# Antibody variants against a polymer-forming cytoskeletal protein

The target is a polymer-forming cytoskeletal protein from an unclassified member of the Acidobacteriota. The site spans several β-strands and adjoining loops, where charged side chains sit among small and nonpolar ones.

Target sequence: MLFRKRTQNPEGPPASVPLPDEDAVVLPPGSGRTVIGTHTRIRGTLTGEGSIVVRGAVEGGIAIGGGLTVTASGTVQAEVEAESVALAGEARGSLRATSRVILSPSGLFEGEMATPILEVHPGSVLKGRTRVAGVPAVRGRGLSH

Starting antibody Fv: VH: QVQLQESGPGLVKPSETLSLTCTVSGFSIKNADLHWVRQAPGKGLEWLGVIMIGLGTDYNTPFTSRLTISVDTSKNQFSLKLSSVTAADTAVYYCARSRLQALDHWGQGTLVTVSS VL: EIVLTQSPDFQSVTPKEKVTITCRASQSISSKLHWYQQKPDQSPKLLIKHASTLESGIPSRFSGSGSGTDFTLTINSLEAEDAATYYCQQSSRFLATFGQGTKLEIK

In silico complex, binder last:
Amino acid sequence: MLFRKRTQNPEGPPASVPLPDEDAVVLPPGSGRTVIGTHTRIRGTLTGEGSIVVRGAVEGGIAIGGGLTVTASGTVQAEVEAESVALAGEARGSLRATSRVILSPSGLFEGEMATPILEVHPGSVLKGRTRVAGVPAVRGRGLSH
Amino acid sequence: QVQLQESGPGLVKPSETLSLTCTVSGFSIKNADLHWVRQAPGKGLEWLGVIMIGLGTDYNTPFTSRLTISVDTSKNQFSLKLSSVTAADTAVYYCARSRLQALDHWGQGTLVTVSS
Amino acid sequence: EIVLTQSPDFQSVTPKEKVTITCRASQSISSKLHWYQQKPDQSPKLLIKHASTLESGIPSRFSGSGSGTDFTLTINSLEAEDAATYYCQQSSRFLATFGQGTKLEIK
């Protein structure tokens, strides 16, 4: 059981507001990276152009223009759209990446995935349906338009 | 502000190829999944297909032999070509963007009539 | 493959009444079901995404529920401007299928 320990969220409005989707948290435009700490749980939809690192928990939706990193302590149960996804923790739901997904040895994904490039490292767990652009050995012309 | 706008000929002769272009703005086409949907007069919505950037296209089954969806990222455009058209292809054609798999923005639609 | 069947095809309703429209999928689609409103001569407008999530800018009288195969769109207190045709759409496997539509008219 993970509990929120230290900070109640000192000042920032982003990522720390667990409200319904009509009140979804919009990340600052053009900003670099948002970190959701190990003991933080977000329920709602996170949107923006930047990147997110999840060390805690996110439930709902993630629609970002940059990369999603789910660290070994992180969990995501969501519909996800991102440019890239690096998964060392646990994710369930759907995952659409426009460039690539990497499953680290500790990573687990269950659900539906669509990505041009998928990198699966030994020890990772992948369950469900996965759609990739093609066999890596024959890539190139038939991938994107 | 996200916008999509269809363009192309409103009249196409039977047996020819229907060709439409959707011009997009307010988002990067490289980060989107883009759809074509049509609606025959007085009928419901019919999904034609999607182009998922980096992955290619998927077409609704009845259209797999006649439909081509393509993209030109440098122009922020994607296109539809439907070959061998008949009067049954007369419809309003919409382009749309999906976000988290929901079609959240639609073009205004363009009527294409297939007639001699 | 996946067929969406809406019910009813048509309904004439009185303002301020509660309206319920159903959508049934031929196989489980989890919560991958979205609802659209289309007024005459207009493009469809997204109302509800992922079965129950209200799209930004949509009045709170609209709500959605369901999971698996059975889904419901509810209009709690019908307004005259809600006269339209309503469509459900599924997105399983990143594809799309529309239901046949439900037309609501004001009495």
């Amino acid at each position: 059981m993970l509990f929120r320990k230290r900070t109640q969220n000192p000042e920032g409005p982003p990522a720390s507001v667990p409200l319904p989707d009509e009140d979804a948290v919009v990340l600052p435009p053009g900003s670099g990276r948002t970190v959701i700490g190990t003991h933080t749980r977000i329920r709602g939809t996170l949107t923006g152009e930047g990147s997110i690192v999840v060390r805690g928990a996110v439930e709902g939706g993630i629609a970002i223009g940059g990369g999603l990193t789910v660290t070994a302590s992180g969990t995501v149960q969501a519909e996800v759209e991102a440019e890239s996804v690096a998964l060392a923790g646990e994710a369930r739901g759907s995952l659409r990446a426009t460039s690539r997904v990497i499953l680290s040895p500790s990573g687990l994904f269950e659900g539906e995935m669509a990505t041009p490039i998928l990198e699966v490292h030994p020890g990772s767990v992948l369950k469900g349906r996965t759609r990739v652009a093609g066999v890596p050995a024959v890539r190139g012309r038939g991938l994107s338009h | 502000q996200v916008q999509l706008q269809e363009s192309g000929p409103g009249l196409v002769k039977p047996s020819e190829t229907l060709s439409l272009t959707c011009t997009v703005s307010g988002f990067s086409i490289k980060n989107a999944d883009l759809h074509w949907v049509r609606q025959a007069p007085g009928k419901g919505l019919e999904w034609l297909g999607v182009i998922m950037i980096g992955l290619g296209t998927d077409y609704n089954t009845p259209f797999t032999s006649r439909l081509t969806i393509s993209v030109d990222t440098s122009k922020n455009q994607f296109s539809l070509k439907l070959s061998s058209v008949t009067a049954a292809d007369t419809a309003v054609y919409y382009c749309a963007r999906s976000r988290l798999q929901a079609l959240d923005h639609w073009g205004q639609g363009t009527l294409v009539t297939v007639s001699s | 493959e996946i067929v969406l069947t809406q019910s009813p095809d048509f309904q004439s309703v009185t303002p301020k009444e509660k309206v319920t429209i159903t959508c049934r999928a031929s196989q489980s689609i989890s919560s991958k079901l979205h609802w659209y409103q289309q007024k005459p001569d207009q493009s469809p407008k997204l109302l509800i995404k992922h079965a129950s999530t209200l799209e930004s800018g949509i009045p709170s009288r609209f709500s959605g529920s369901g999971s698996g195969t059975d889904f419901t769109l509810t209009i709690n207190s019908l307004e005259a401007e809600d006269a339209a045709t309503y469509y459900c759409q599924q997105s399983s496997r990143f594809l799309a299928t529309f239901g046949q539509g439900t037309k609501l008219e004001i009495k």

Both the structures and the binding effects described here come from computer prediction, and none is measured. H: and L: mark the antibody's heavy and light chains, while target residues have no prefix. Numbering runs sequentially along each chain. Every variant is built on, and compared with, the best design so far, called the reference.

## H:N31R and H:I53P

With H:N31R in CDR-H1 and H:I53P in CDR-H2, predicted affinity increases. H:Asn31 has no stable target contact, whereas the longer, positive arginine forms a salt bridge with Glu49. H:Pro53 keeps the backbone hydrogen bond that isoleucine makes to Arg96. The salt bridge is a plausible contributor, but the pose shifts and neither mutation is tested alone. Both enter the reference.

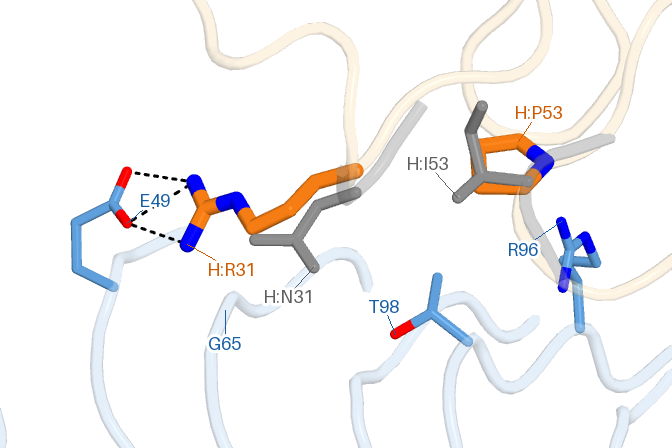
H:N31R and H:I53P near Glu49, Gly65, Arg96 and Thr98, with old side chains gray, new ones orange and target residues blue. Throughout, dashed lines are the polar contacts of just the one model drawn; the text counts only contacts that most of the models share.

## H:R31H and L:R93K

Pairing H:R31H with L:R93K in CDR-L3 is computed to be unfavorable. Histidine, shorter and mostly neutral, loses the Glu49 salt bridge, and the antibody moves. L:Lys93 behaves like the arginine it replaces, making a backbone hydrogen bond to Glu112 and lying against the similarly charged Arg129. The contacts point toward H:31, though either mutation could contribute. Neither is kept.

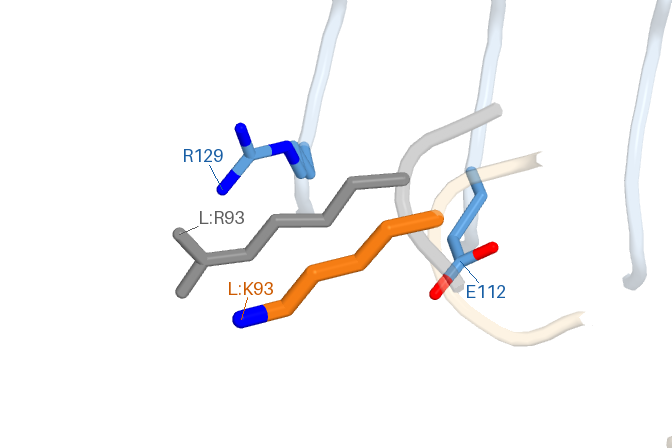
L:R93K beside Glu112 and Arg129.

## L:S56K

L:S56K in CDR-L2 leaves predicted affinity about the same. Neither serine nor lysine holds a steady contact with the target. Elsewhere, H:Arg31 gains a hydrogen bond to the Gly65 backbone and H:Leu55 meets Arg131, without evident benefit. The reference keeps its serine.

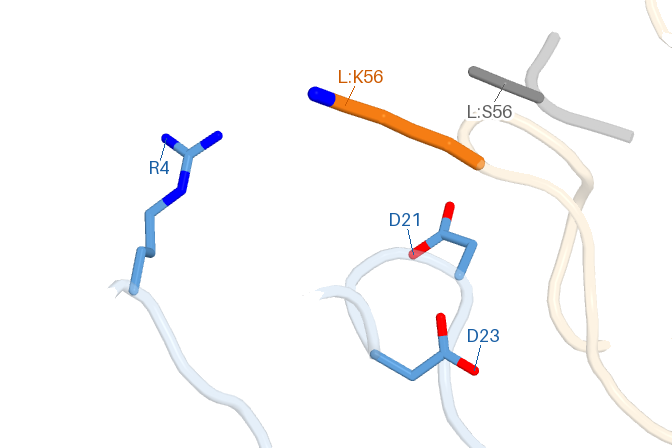
L:S56K with the target's Arg4, Asp21 and Asp23.

## L:S91Y

Predicted affinity decreases sharply with L:S91Y in CDR-L3. L:Ser91 has no lasting target contact, and the variant cannot be placed reliably, so contacts do not explain the loss. A bulky ring may crowd the neighboring loops where a small serine fits. Serine stays.

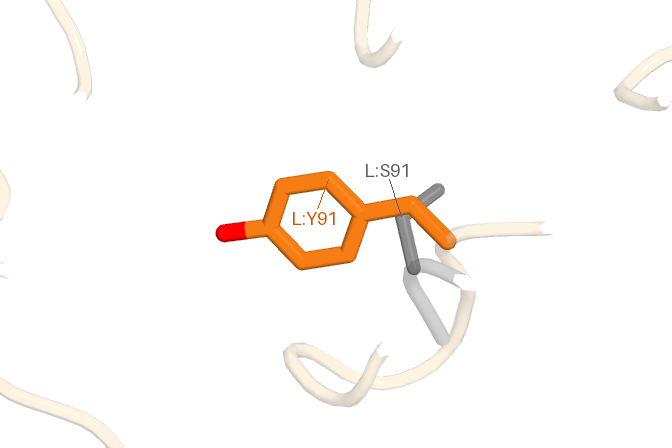
L:S91Y, with no target residue near enough to draw.

## L:K32Y

L:K32Y in CDR-L1 is computed to be strongly unfavorable. In the reference, L:Lys32 forms salt bridges with Glu79 and Glu112 and rests against the latter. With tyrosine, the binding pose becomes uncertain. This acidic patch probably suits a flexible positive side chain better than a neutral ring, and the mutation is dropped.

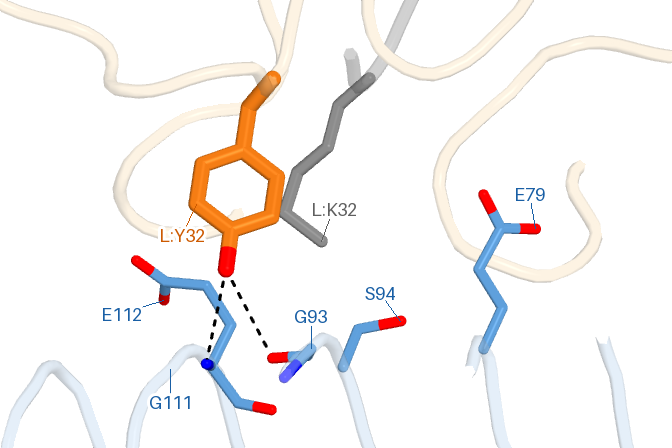
L:K32Y among Glu79, Gly93, Ser94, Gly111 and Glu112.

## H:L100T

In CDR-H3, H:L100T brings a large decrease in predicted affinity. H:Leu100 lies across Ala63, Glu79, Val80 and Glu81, with a backbone hydrogen bond to Glu81. Even glutamates offer nonpolar surface along their stems, and the shorter, more polar threonine likely covers it poorly. The variant gives no dependable pose in which to check this. Leucine remains.

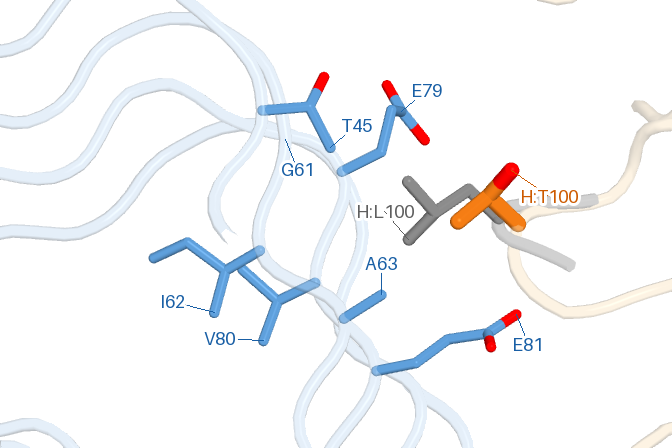
H:L100T laid onto the reference pose, near residues including Ala63, Glu79, Val80 and Glu81.

## H:D33S and L:F94Y

Together, H:D33S in CDR-H1 and L:F94Y in CDR-L3 are computed to be highly unfavorable. In the reference, H:Asp33 forms a salt bridge with Arg96, and L:Phe94 sits against Glu112, Met113 and Ala114. Serine removes the charge, while tyrosine adds a hydroxyl to a packed ring. Either could be costly, and with no trustworthy pose their roles remain unresolved. Both are discarded.

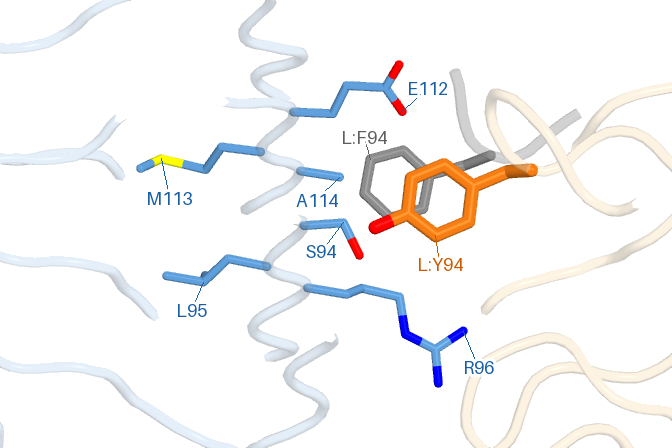
L:F94Y with Ser94, Leu95, Arg96, Glu112, Met113 and Ala114.

## L:L54G

L:L54G in CDR-L2 is computed to be roughly neutral. Neither residue engages the target consistently, which may be why removing a whole side chain matters so little. The reference is unchanged.

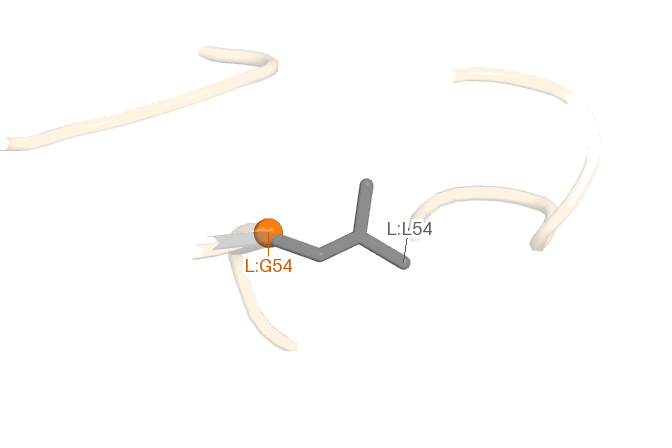
L:L54G with the old binder laid onto the new pose and no target residue within drawing range.

## L:H50Q

Predicted affinity hardly changes with L:H50Q, also in CDR-L2. Glutamine leans on Glu79 as histidine does, while the pose adjusts and H:Leu55 picks up contact with Arg131. The Glu79 contact apparently does not require a ring. Histidine is retained.

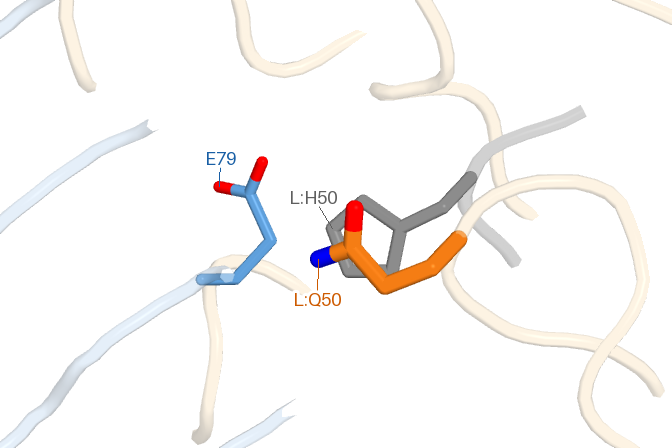
L:H50Q next to Glu79.

## H:S98N

H:S98N in CDR-H3 is computed to be favorable. Serine has no steady partner on the target, but the longer asparagine hydrogen-bonds to Glu81, whose carboxylate suits an amide donor. The pose also shifts: L:Phe94 gains contact with the target's Ser94, and H:Gln101 loses its hydrogen bond to that residue. The benefit may come from the new bond, the repositioning or both. This variant becomes the reference.

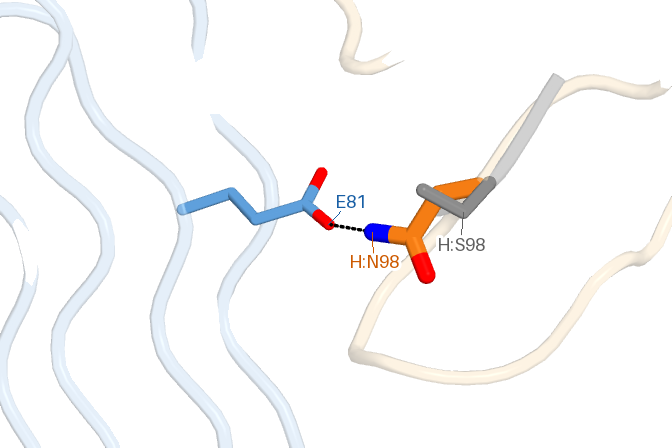
H:S98N next to Glu81.

## H:G54W

With H:G54W in CDR-H2, predicted affinity decreases steeply. Glycine only grazes Pro116 and Ala133, whereas tryptophan presses against Thr98 and Pro116. The antibody shifts, bringing H:Leu55 onto Arg96 but breaking the hydrogen bond from H:Asn98 to Glu81 and the salt bridge from L:Lys32 to Glu112. Making room for the large ring seems to cost polar contacts across the interface, so glycine stays.

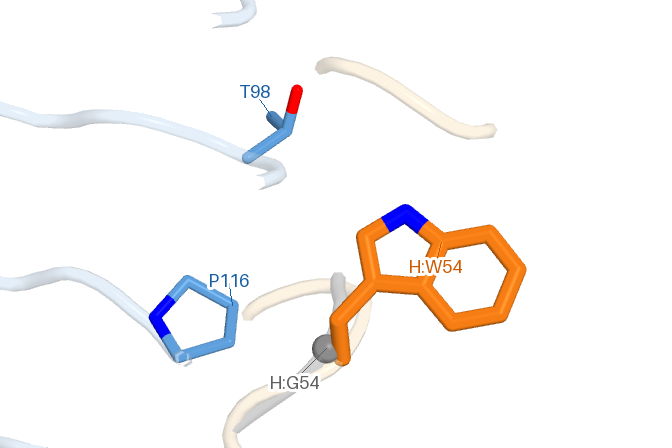
H:G54W near Thr98 and Pro116, with the old binder laid onto the new pose.

## L:R93S and L:F94D

The CDR-L3 pair L:R93S and L:F94D is computed to be very unfavorable. In the reference, L:Arg93 contacts Glu112 and Arg129, and L:Phe94 covers Ser94, Glu112, Met113 and Ala114. The variant has no reliable pose. Aspartate would remove the aromatic packing and put a negative charge near Glu112, a plausible penalty, although serine may share the blame. Neither carries forward.

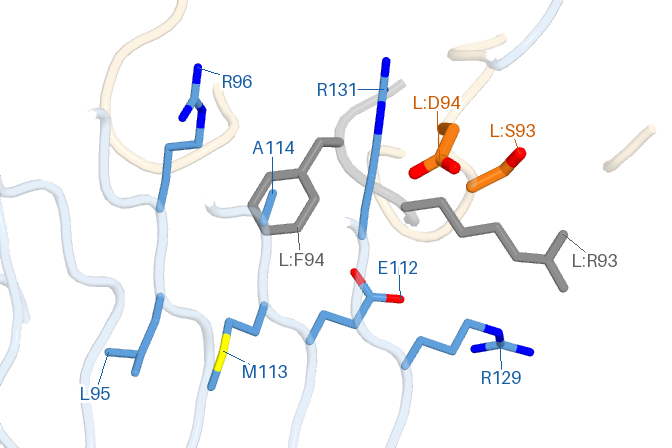
L:R93S and L:F94D laid onto the reference pose, with Leu95, Arg96, Glu112, Met113, Ala114, Arg129 and Arg131.

## H:P53E and L:F94Y

Combining H:P53E with L:F94Y decreases predicted affinity greatly. H:Glu53 preserves the backbone bond to Arg96 and touches Thr98. L:Tyr94 hydrogen-bonds to the Leu95 backbone and trades contact with Ser94 for Arg96. In the altered pose, H:Gln101 regains its bond to Ser94, but H:Leu55 loses a backbone bond to Arg131 and H:Asn98 lets go of Glu81.

Both variants containing L:F94Y fare badly, which casts suspicion on the hydroxyl without isolating it. The reference stands.

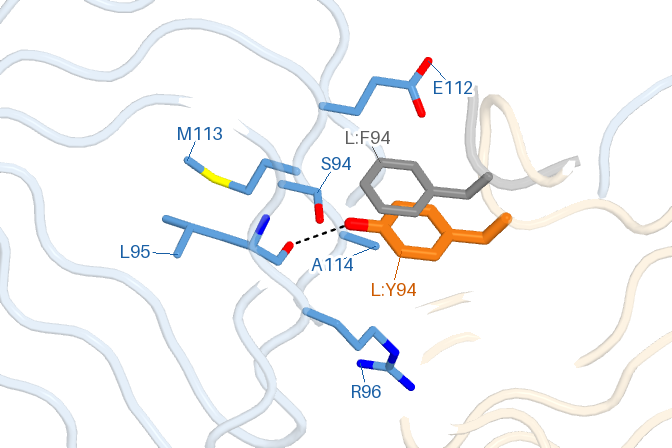
L:F94Y surrounded by Ser94, Leu95, Arg96, Glu112, Met113 and Ala114.

## L:K32R and L:R93N

Predicted affinity increases when L:K32R accompanies L:R93N. L:Arg32 maintains lysine's packing and salt bridge with Glu112. L:Asn93 keeps the backbone bond to Glu112 and the contact with Arg129, and adds packing and a backbone bond with Arg131. Being neutral, it presumably also relieves repulsion from Arg129.

As the pose changes, H:Leu55 loses its backbone bond to Arg131 and L:Ser92 its hydrogen bond to Glu112. The credit belongs to the pair, and both join the reference.

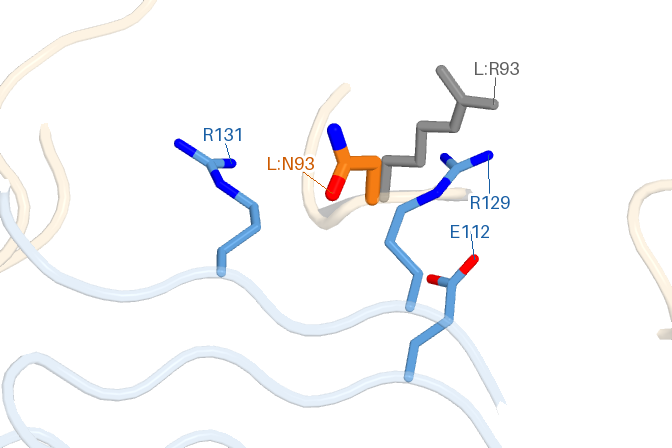
L:R93N with Glu112, Arg129 and Arg131.

## H:L55W and H:R99M

H:L55W in CDR-H2 with H:R99M in CDR-H3 is computed to be unfavorable. H:Leu55 fits against Ala114, Thr115, Val132 and Ala133, while tryptophan reaches Arg131 and keeps only Ala133 from that patch. H:Met99 touches Ala63 as arginine does, and L:Arg32 gains a hydrogen bond to the Gly93 backbone. A poorer fit at H:55 could explain the result, as could the lost charge at H:99. Neither mutation is adopted.

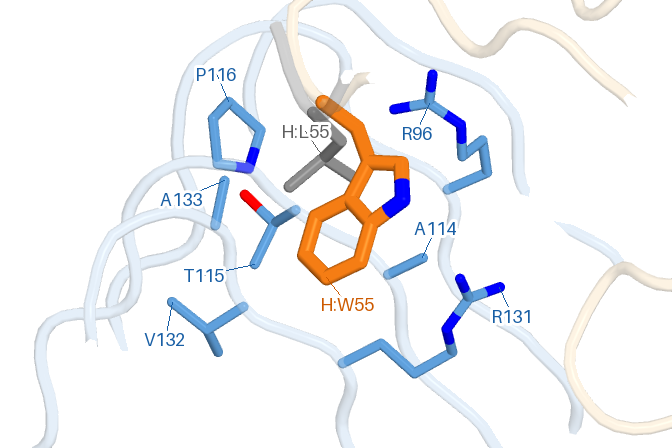
H:L55W among Arg96, Ala114, Thr115, Pro116, Arg131, Val132 and Ala133.

## The resulting design

The best design overall carries H:N31R, H:I53P, H:S98N, L:K32R and L:R93N. Its predicted affinity is far above that of the start, and its interface is modelled with confidence.

Final sequence: VH: QVQLQESGPGLVKPSETLSLTCTVSGFSIKRADLHWVRQAPGKGLEWLGVIMPGLGTDYNTPFTSRLTISVDTSKNQFSLKLSSVTAADTAVYYCARNRLQALDHWGQGTLVTVSS VL: EIVLTQSPDFQSVTPKEKVTITCRASQSISSRLHWYQQKPDQSPKLLIKHASTLESGIPSRFSGSGSGTDFTLTINSLEAEDAATYYCQQSSNFLATFGQGTKLEIK

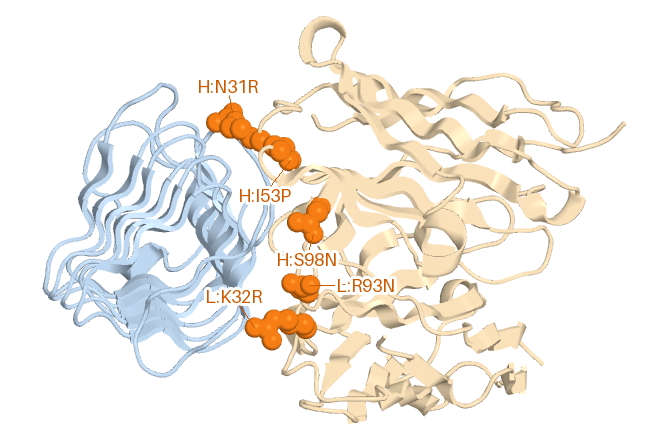
The whole final complex, with the target pale blue, the antibody pale orange and side chains that differ from the start as orange spheres.

## What this target wants from a binder

The predictions favor nonpolar packing at three places: H:Leu100 across Ala63 and Glu79 to Glu81, L:Phe94 along Glu112 to Ala114, and H:Leu55 on the patch around Ala114 and Val132.

Around them, the preferred designs match charge locally. Arginines at H:31 and L:32 face Glu49 and Glu112, and aspartates at H:33 and H:58 face Arg96 and Arg131, although H:58 is never varied. Neutral asparagine at L:93 sits beside Arg129, and proline at H:53 preserves a backbone bond to Arg96. Much of this evidence comes from paired mutations. Asparagine at H:98 is favored on its own, though its bond to Glu81 is not among the final design's contacts.

The predictions argue against bulky rings at H:54 and L:91, tyrosine in place of the positive charge at L:32, and a smaller polar residue at H:100. More tentatively, they disfavor added polarity at L:94 and added bulk at H:55. L:54, L:56 and L:50 tolerate the mutations tried but gain nothing from them. Overall, the predictions favor side chains that suit their own patch without pulling the rest of the interface out of place.